Mutational analysis of a minibinder against the methyltransferase RsmD

The surface that the binder covers on RsmD, the bacterial 16S rRNA (guanine(966)-N(2))-methyltransferase, consists of a β-strand and the helices and loops around it. It offers aromatic and aliphatic side chains, exposed backbone and several lysines. All structures and effects on binding described here are computed, and none is measured.

Target sequence: MRITGGQAKGRVLASLKGWNIRPTSDRVREAIFNLIGQDVTGLKILDLFAGTGSLGIEALSRGASRVLFIDNSLQSIKLIKKNLARSGYEPLGFVWKKDLTKGLPLRHPMLKEKFDLIFVDPPYEKEMIPPLLGELSDRDLLGSPAIAVAESFKTEMLPEVLGKLQMVKSRIYGETKISIYHFHPRITDNK

Starting binder, 64 residues: SARERLEIYSRFANENLADLEPEYRELIREAADDPEKRRELEAELEEFRSEARTYDELLRRARR

Predicted structure:
């Protein structure tokens, strides 16, 4: 598994076969950045169900200012920290062990800075994407504009609209479906 | 501000450690008969402890 673009392109990342961690392939990860844009300079990233951390670290290599990685698996937490060290991005990555099946953590100062790009890649289990995206929209945790990237099994049906998030694109790569949502806070457009 | 950001990071590192430490203590107990595995688990826990101490120290320096 390797970084596909940006300053650390070609740097090898560790992965762990035989665990419940299924890393996004290098090809799918590259395709995501083709869909959302190559330049994520200065963006604040939220990587939910981060797994190996490859998506968030790819964003750091492409110029993101920082990433908050969230996963519930201790194995994932260890792997993300190892990959941050291997890529040289330790100061820009914050790794948080939390169970997202109960939603996003309640109030925490780390969540006060709004996120510009969100990755959501839950395990095959039940329909966790819509509640989490809805919560992100409702809690005002998203920048304006912001992009959410949902990774799901190819047959999973995802809503076209989730609060202030609207799906603008969906692509299938093998067994994986990538769904791109754009955030537009229409109701709060004050002048 | 840089000082306010250090406060956030220090709080984050200590809360994260508090969540992880009981899990590591249980794994270390379960590995009582495997000294090599126990040492590995203790080293991993120490990495999180060291991170928290680093931010605590940086914050103390910024306040003085």
């Amino acid at each position: 598994m390797r970084i596909t673009g940006g300053q650390a392109k070609g740097r090898v990342l560790a992965s762990l076969k035989g665990w419940n961690i299924r890393p996004t392939s290098d090809r799918v990860r590259e395709a995501i950045f083709n869909l959302i844009g190559q330049d994520v300079t200065g963006l604040k990233i939220l990587d939910l169900f981060a797994g190996t951390g490859s998506l968030g670290i790819e964003a750091l290599s492409r110029g993101a200012s920082r990433v908050l990685f969230i996963d519930n698996s201790l194995q994932s937490i260890k792997l993300i920290k190892k990959n941050l060290a291997r890529s040289g991005y330790e100061p820009l990555g914050f790794v948080w062990k939390k169970d997202l099946t109960k939603g996003l953590p309640l109030r925490h100062p780390m969540l006060k800075e709004k996120f510009d790009l969100i990755f959501v890649d839950p395990p095959y289990e039940k329909e966790m994407i819509p509640p989490l995206l809805g919560e992100l929209s409702d809690r005002d945790l998203l920048g304006s504009p912001a992009i959410a990237v949902a990774e799901s099994f190819k047959t999973e049906m995802l809503p076209e609209v989730l609060g202030k998030l609207q799906m603008v694109k969906s692509r299938i790569y093998g067994e994986t479906k990538i769904s791109i949502y754009h955030f537009h806070p229409r109701i709060t457009d004050n002048k | 501000s840089a000082r306010e950001r250090l406060e956030i990071y220090s709080r984050f590192a200590n809360e994260n450690l508090a969540d992880l430490e009981p899990e590591y203590r249980e794994l270390i107990r379960e590995a009582a008969d495997d000294p090599e595995k126990r040492r590995e688990l203790e080293a991993e826990l120490e990495e999180f402890r060291s991170e928290a101490r680093t931010y605590d120290e940086l914050l103390r320096r910024a306040r003085r």

At the outset, the binder's first helix runs from target Pro109 and Met110, past Phe94 and Trp96 on the strand, to Lys97 and Leu74. Its second helix meets target Lys78 and Lys81. Each step mutates the best design so far, called the parent.

1. R5N, early in the first helix, is expected to reduce affinity. The binder's Arg5 forms a salt bridge with target Glu113, although it also lies near the like charge of target Arg66. With asparagine, no reliable pose emerges. The short, neutral amide removes the repulsion, but probably reaches too little of the surface to offer anything in return.

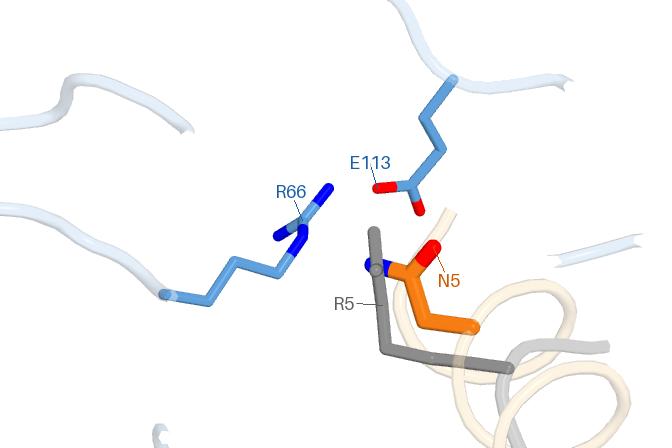
R5N beside target Arg66 and Glu113, with the old side chain in gray, the new one in orange and target residues in blue. In every panel, a dashed line is a polar contact in that particular model; some don't hold up in repeat predictions, and the text doesn't count them.

2. R11F, further along the first helix, is expected to enhance affinity greatly. Arginine touches only target Pro109, whereas phenylalanine lies against Trp96, His108, Met110 and Leu111, a largely nonpolar patch that plausibly suits a ring better than a charge. The pose shifts: binder Ile8 moves from target Pro109 to Phe94, binder Tyr9 leaves Met110 and hydrogen-bonds to the Pro91 backbone, and binder Glu15 exchanges its bond to His108 for a salt bridge with Lys98. This design becomes the parent.

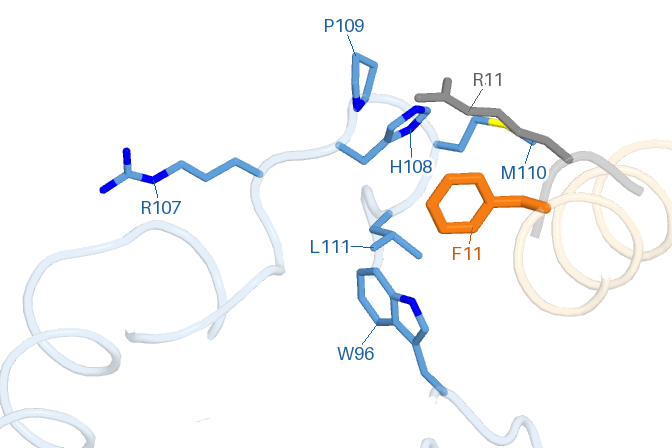
R11F with target Trp96, His108, Pro109, Met110 and Leu111.

3. F12P with N16D, both mid-way along the first helix, is expected to reduce affinity sharply. In the parent, Phe12 rests on target Leu68, Phe94, Trp96 and Leu111, while Asn16 hydrogen-bonds to the backbone of target Val95 and Lys97. The mutant cannot be placed with confidence. Proline removes the ring and tends to break helices, and aspartate lacks the amide's hydrogen-bond donor, so either could be responsible.

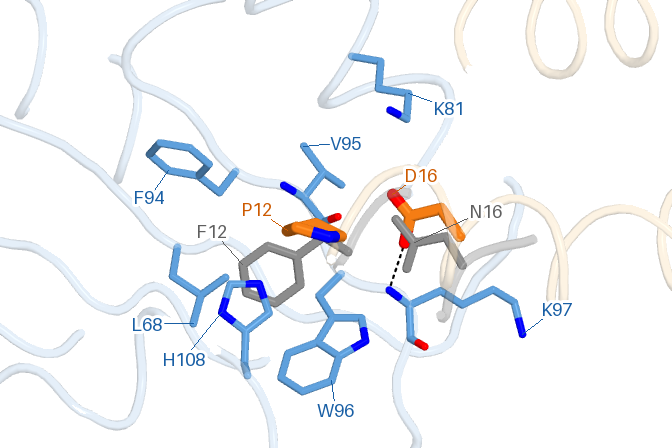
F12P and N16D with target Leu68, Phe94, Val95, Trp96 and Lys97.

4. N16Q alone also brings a large expected loss of affinity. Glutamine keeps the amide that bonds to the backbone of target Val95 and Lys97, yet the complex has no dependable pose. A strand backbone has little freedom to adjust, so one extra methylene may put the amide out of register.

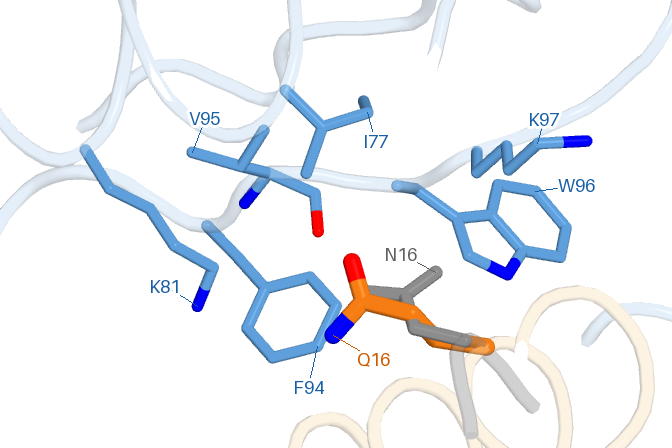
N16Q beside target Phe94, Val95, Trp96 and Lys97.

5. I8V, in the first helix, leaves expected affinity essentially unchanged. Valine keeps isoleucine's contact with target Phe94 and adds Met110, while binder Phe48 loses touch with target Ile77. The larger side chain appears unnecessary here, but without a gain the parent is retained.

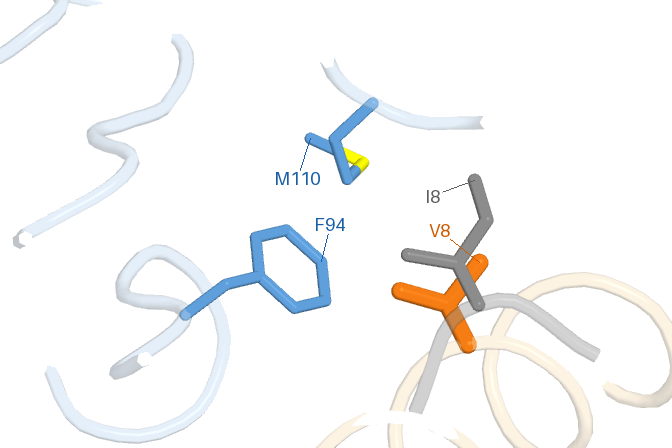
I8V with target Phe94 and Met110.

6. F11M is expected to reduce affinity. Methionine keeps target His108 and picks up Pro109, but gives up Trp96, Met110 and Leu111. Binder Glu15 also returns from target Lys98 to His108. Hydrophobicity alone seems insufficient at position 11, where a flexible chain may cover the patch less well than a flat ring.

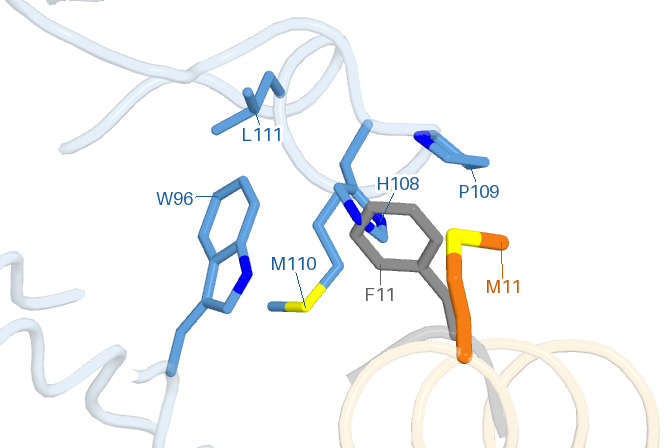
F11M with target Trp96, His108, Pro109, Met110 and Leu111.

7. Together, R5Y and I8A are expected to enhance affinity. In this parent, Arg5 has no persistent contact, whereas tyrosine reaches target Phe94. Alanine, a helical turn away, retains Phe94 and adds target Met110. A small residue may leave room for the neighboring ring, although the two contributions cannot be separated. Both mutations are carried forward in the new parent.

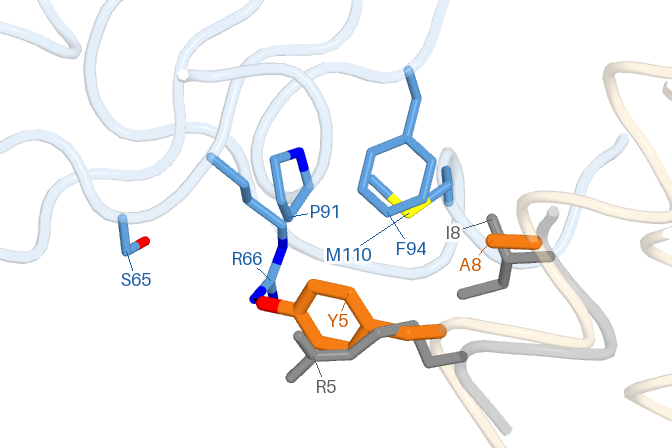
R5Y and I8A with target Arg66, Pro91, Phe94 and Met110.

8. Expected affinity falls with D19E in the first helix and F48M in the second. The longer glutamate still lies against target Lys97, but its salt bridge moves from that residue to Lys98. Methionine makes no lasting contact where phenylalanine covers target Ile77 and Lys81. The lost packing is a plausible cause, though the redirected charge may also matter.

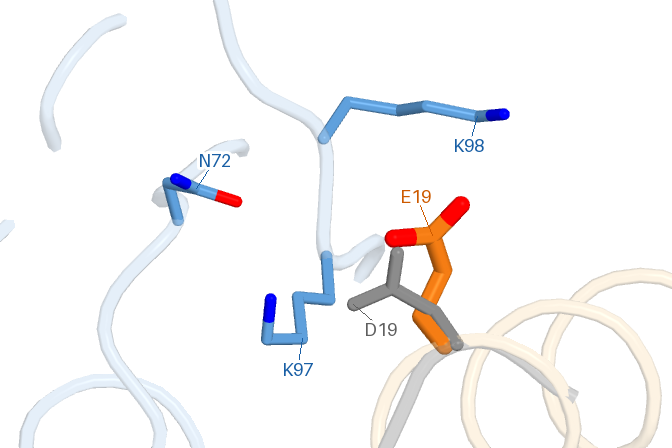
D19E with target Asn72, Lys97 and Lys98.

9. N16Y is expected to reduce affinity severely. The parent's asparagine fits against target Trp96 while bonding to the Val95 and Lys97 backbone, and tyrosine yields no convincing pose. A bulky ring presumably cannot reproduce those bonds in the same space, consistent with the sensitivity to length in step 4.

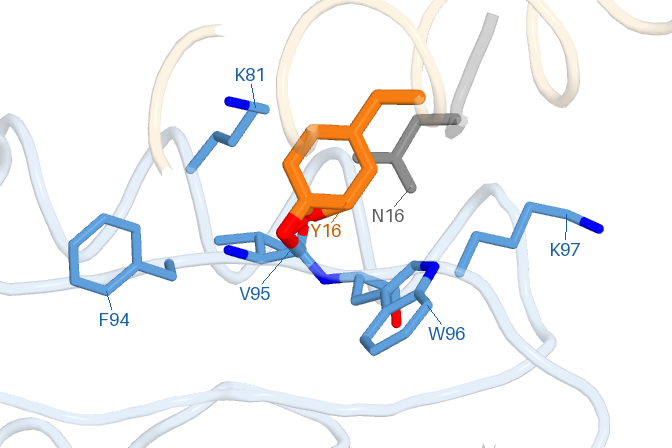
N16Y beside target Phe94, Val95, Trp96 and Lys97.

10. Combining F11Y with E51K, in the second helix, gives a steep drop in expected affinity. Tyrosine keeps target His108 but loses Trp96. Lysine forfeits the salt bridge to target Lys81 and instead meets Phe94 and the Gly93 backbone. The pose shifts, bringing binder Glu4, Tyr5 and Phe12 onto target Lys112, Arg66 and Leu106, respectively, while binder Ala8, Tyr9 and Glu15 lose their contacts with Phe94, Glu90 and Trp96. The added hydroxyl, the reversed charge or both could drive this rearrangement.

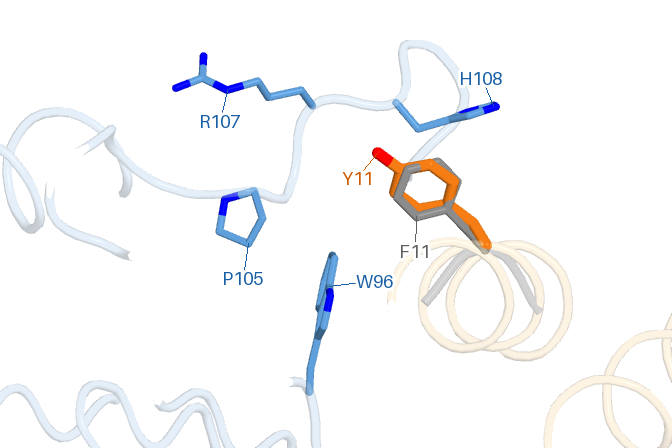
F11Y with target Trp96, Pro105, Arg107 and His108, the old binder being superimposed on the new pose.

11. The first-helix pair Y9F and L20F is expected to reduce affinity. Without its hydroxyl, residue 9 still touches target Pro91 and Phe94 but no longer bonds to the Glu90 and Pro91 backbone. Phe20 adds target Ile77 to leucine's contacts with Leu74 and Lys97, while binder Phe48 loses Ile77, suggesting that the rings compete. Binder Glu15 also loses its bond to target Trp96. Neither mutation can be singled out.

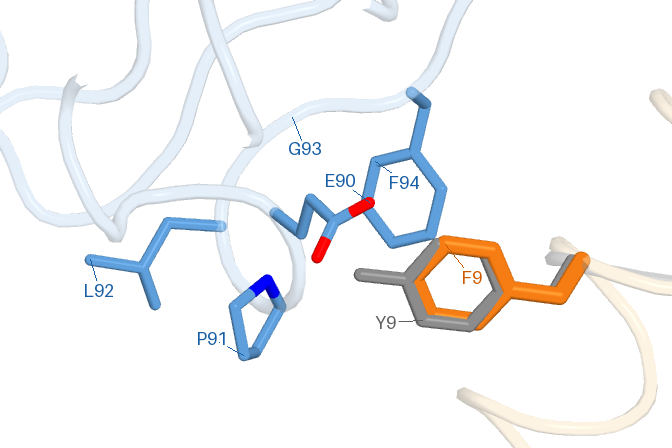
Y9F with target Glu90, Pro91, Gly93 and Phe94.

12. F11M with E51Q likewise lowers expected affinity. Methionine again trades target Trp96 for Pro109, and neutral glutamine loses the salt bridge to target Lys81 without finding another partner. Nearby contacts rearrange, with binder Ala8 leaving target Phe94 and binder Phe12 leaving Leu68. Since F11M is unfavorable alone in step 6, the cost of E51Q remains uncertain.

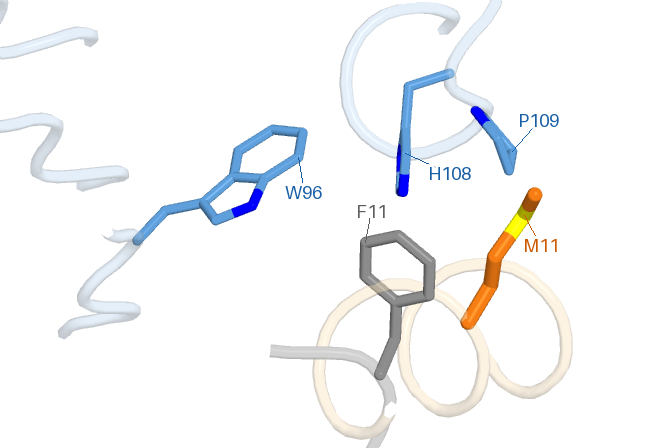
F11M with target Trp96, His108 and Pro109.

13. E23G, at the far end of the first helix, is expected to reduce affinity drastically. Glutamate lays its aliphatic stem on target Leu74 and pairs its carboxylate with Lys97. Glycine does neither and may also loosen the helix. The bond from binder Glu15 to target Trp96 disappears as well.

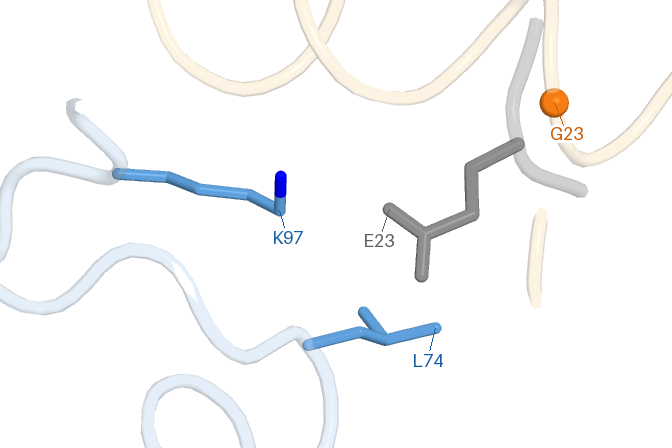
E23G with target Leu74 and Lys97.

14. With E23D, expected affinity also declines, though less steeply. Aspartate preserves the charge but only grazes target Lys97, losing both the salt bridge and the Leu74 contact. Position 23 therefore seems to need glutamate's reach as well as its acidity.

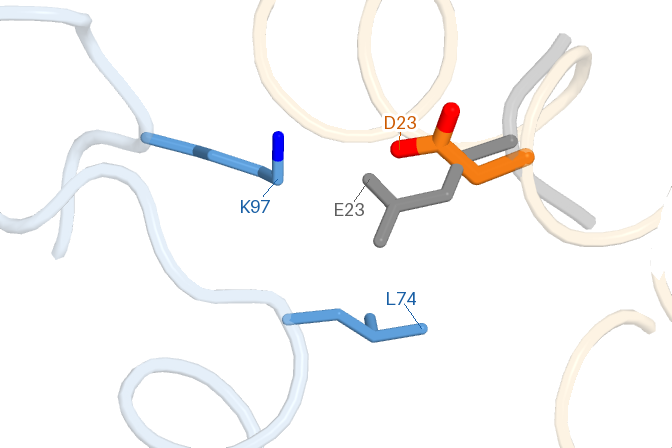
E23D with target Leu74 and Lys97.

15. Y9K is expected to enhance affinity. Tyrosine bonds to the backbone of target Glu90 and Pro91 and lies against Pro91 and Phe94. Lysine bonds to the Glu90 and Gly93 backbone, and its stem keeps the Phe94 contact. A flexible, charged donor may suit these backbone carbonyls better than a hydroxyl on a rigid ring. The mutation is retained.

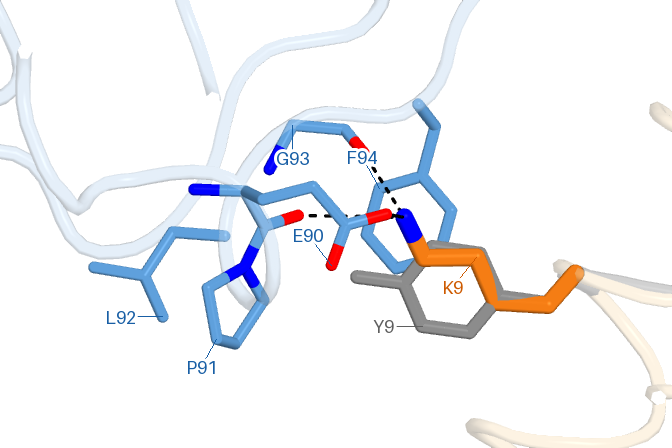
Y9K with target Glu90, Pro91, Gly93 and Phe94.

The best design overall carries R5Y, I8A, Y9K and R11F. Its interface is modelled with confidence, and its predicted affinity is far above that of the starting binder.

Final sequence: SAREYLEAKSFFANENLADLEPEYRELIREAADDPEKRRELEAELEEFRSEARTYDELLRRARR

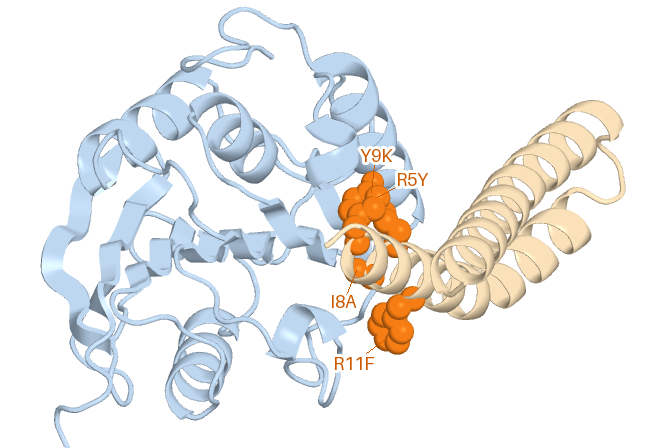
The final complex, with the target in pale blue, the binder in pale orange and side chains that differ from the start as orange spheres.

Against this target, the predictions favor a nonpolar center on the binder's first helix. Phe11 and Phe12 cover the region around target Phe94, Trp96 and His108, and Tyr5 with a small Ala8 extends that coverage. Beside them, the target's exposed backbone favors well-placed hydrogen-bonding groups, namely lysine at binder position 9 and asparagine at 16. The target's lysines are met by acids: binder Glu15 pairs with Lys98, Asp19 and Glu23 with Lys97, Glu44 with Lys78, and Glu51 with Lys81. Binder Leu20, Tyr24 and Phe48 close over target Leu74. Not all of these are tested individually.

The predictions most clearly disfavor a larger residue at position 16, a shorter one at 23, arginine or methionine at 11, and asparagine at 5. Proline at 12, loss of the ring at 48 and loss of the acid at 51 also merit caution, although that evidence comes only from paired mutations.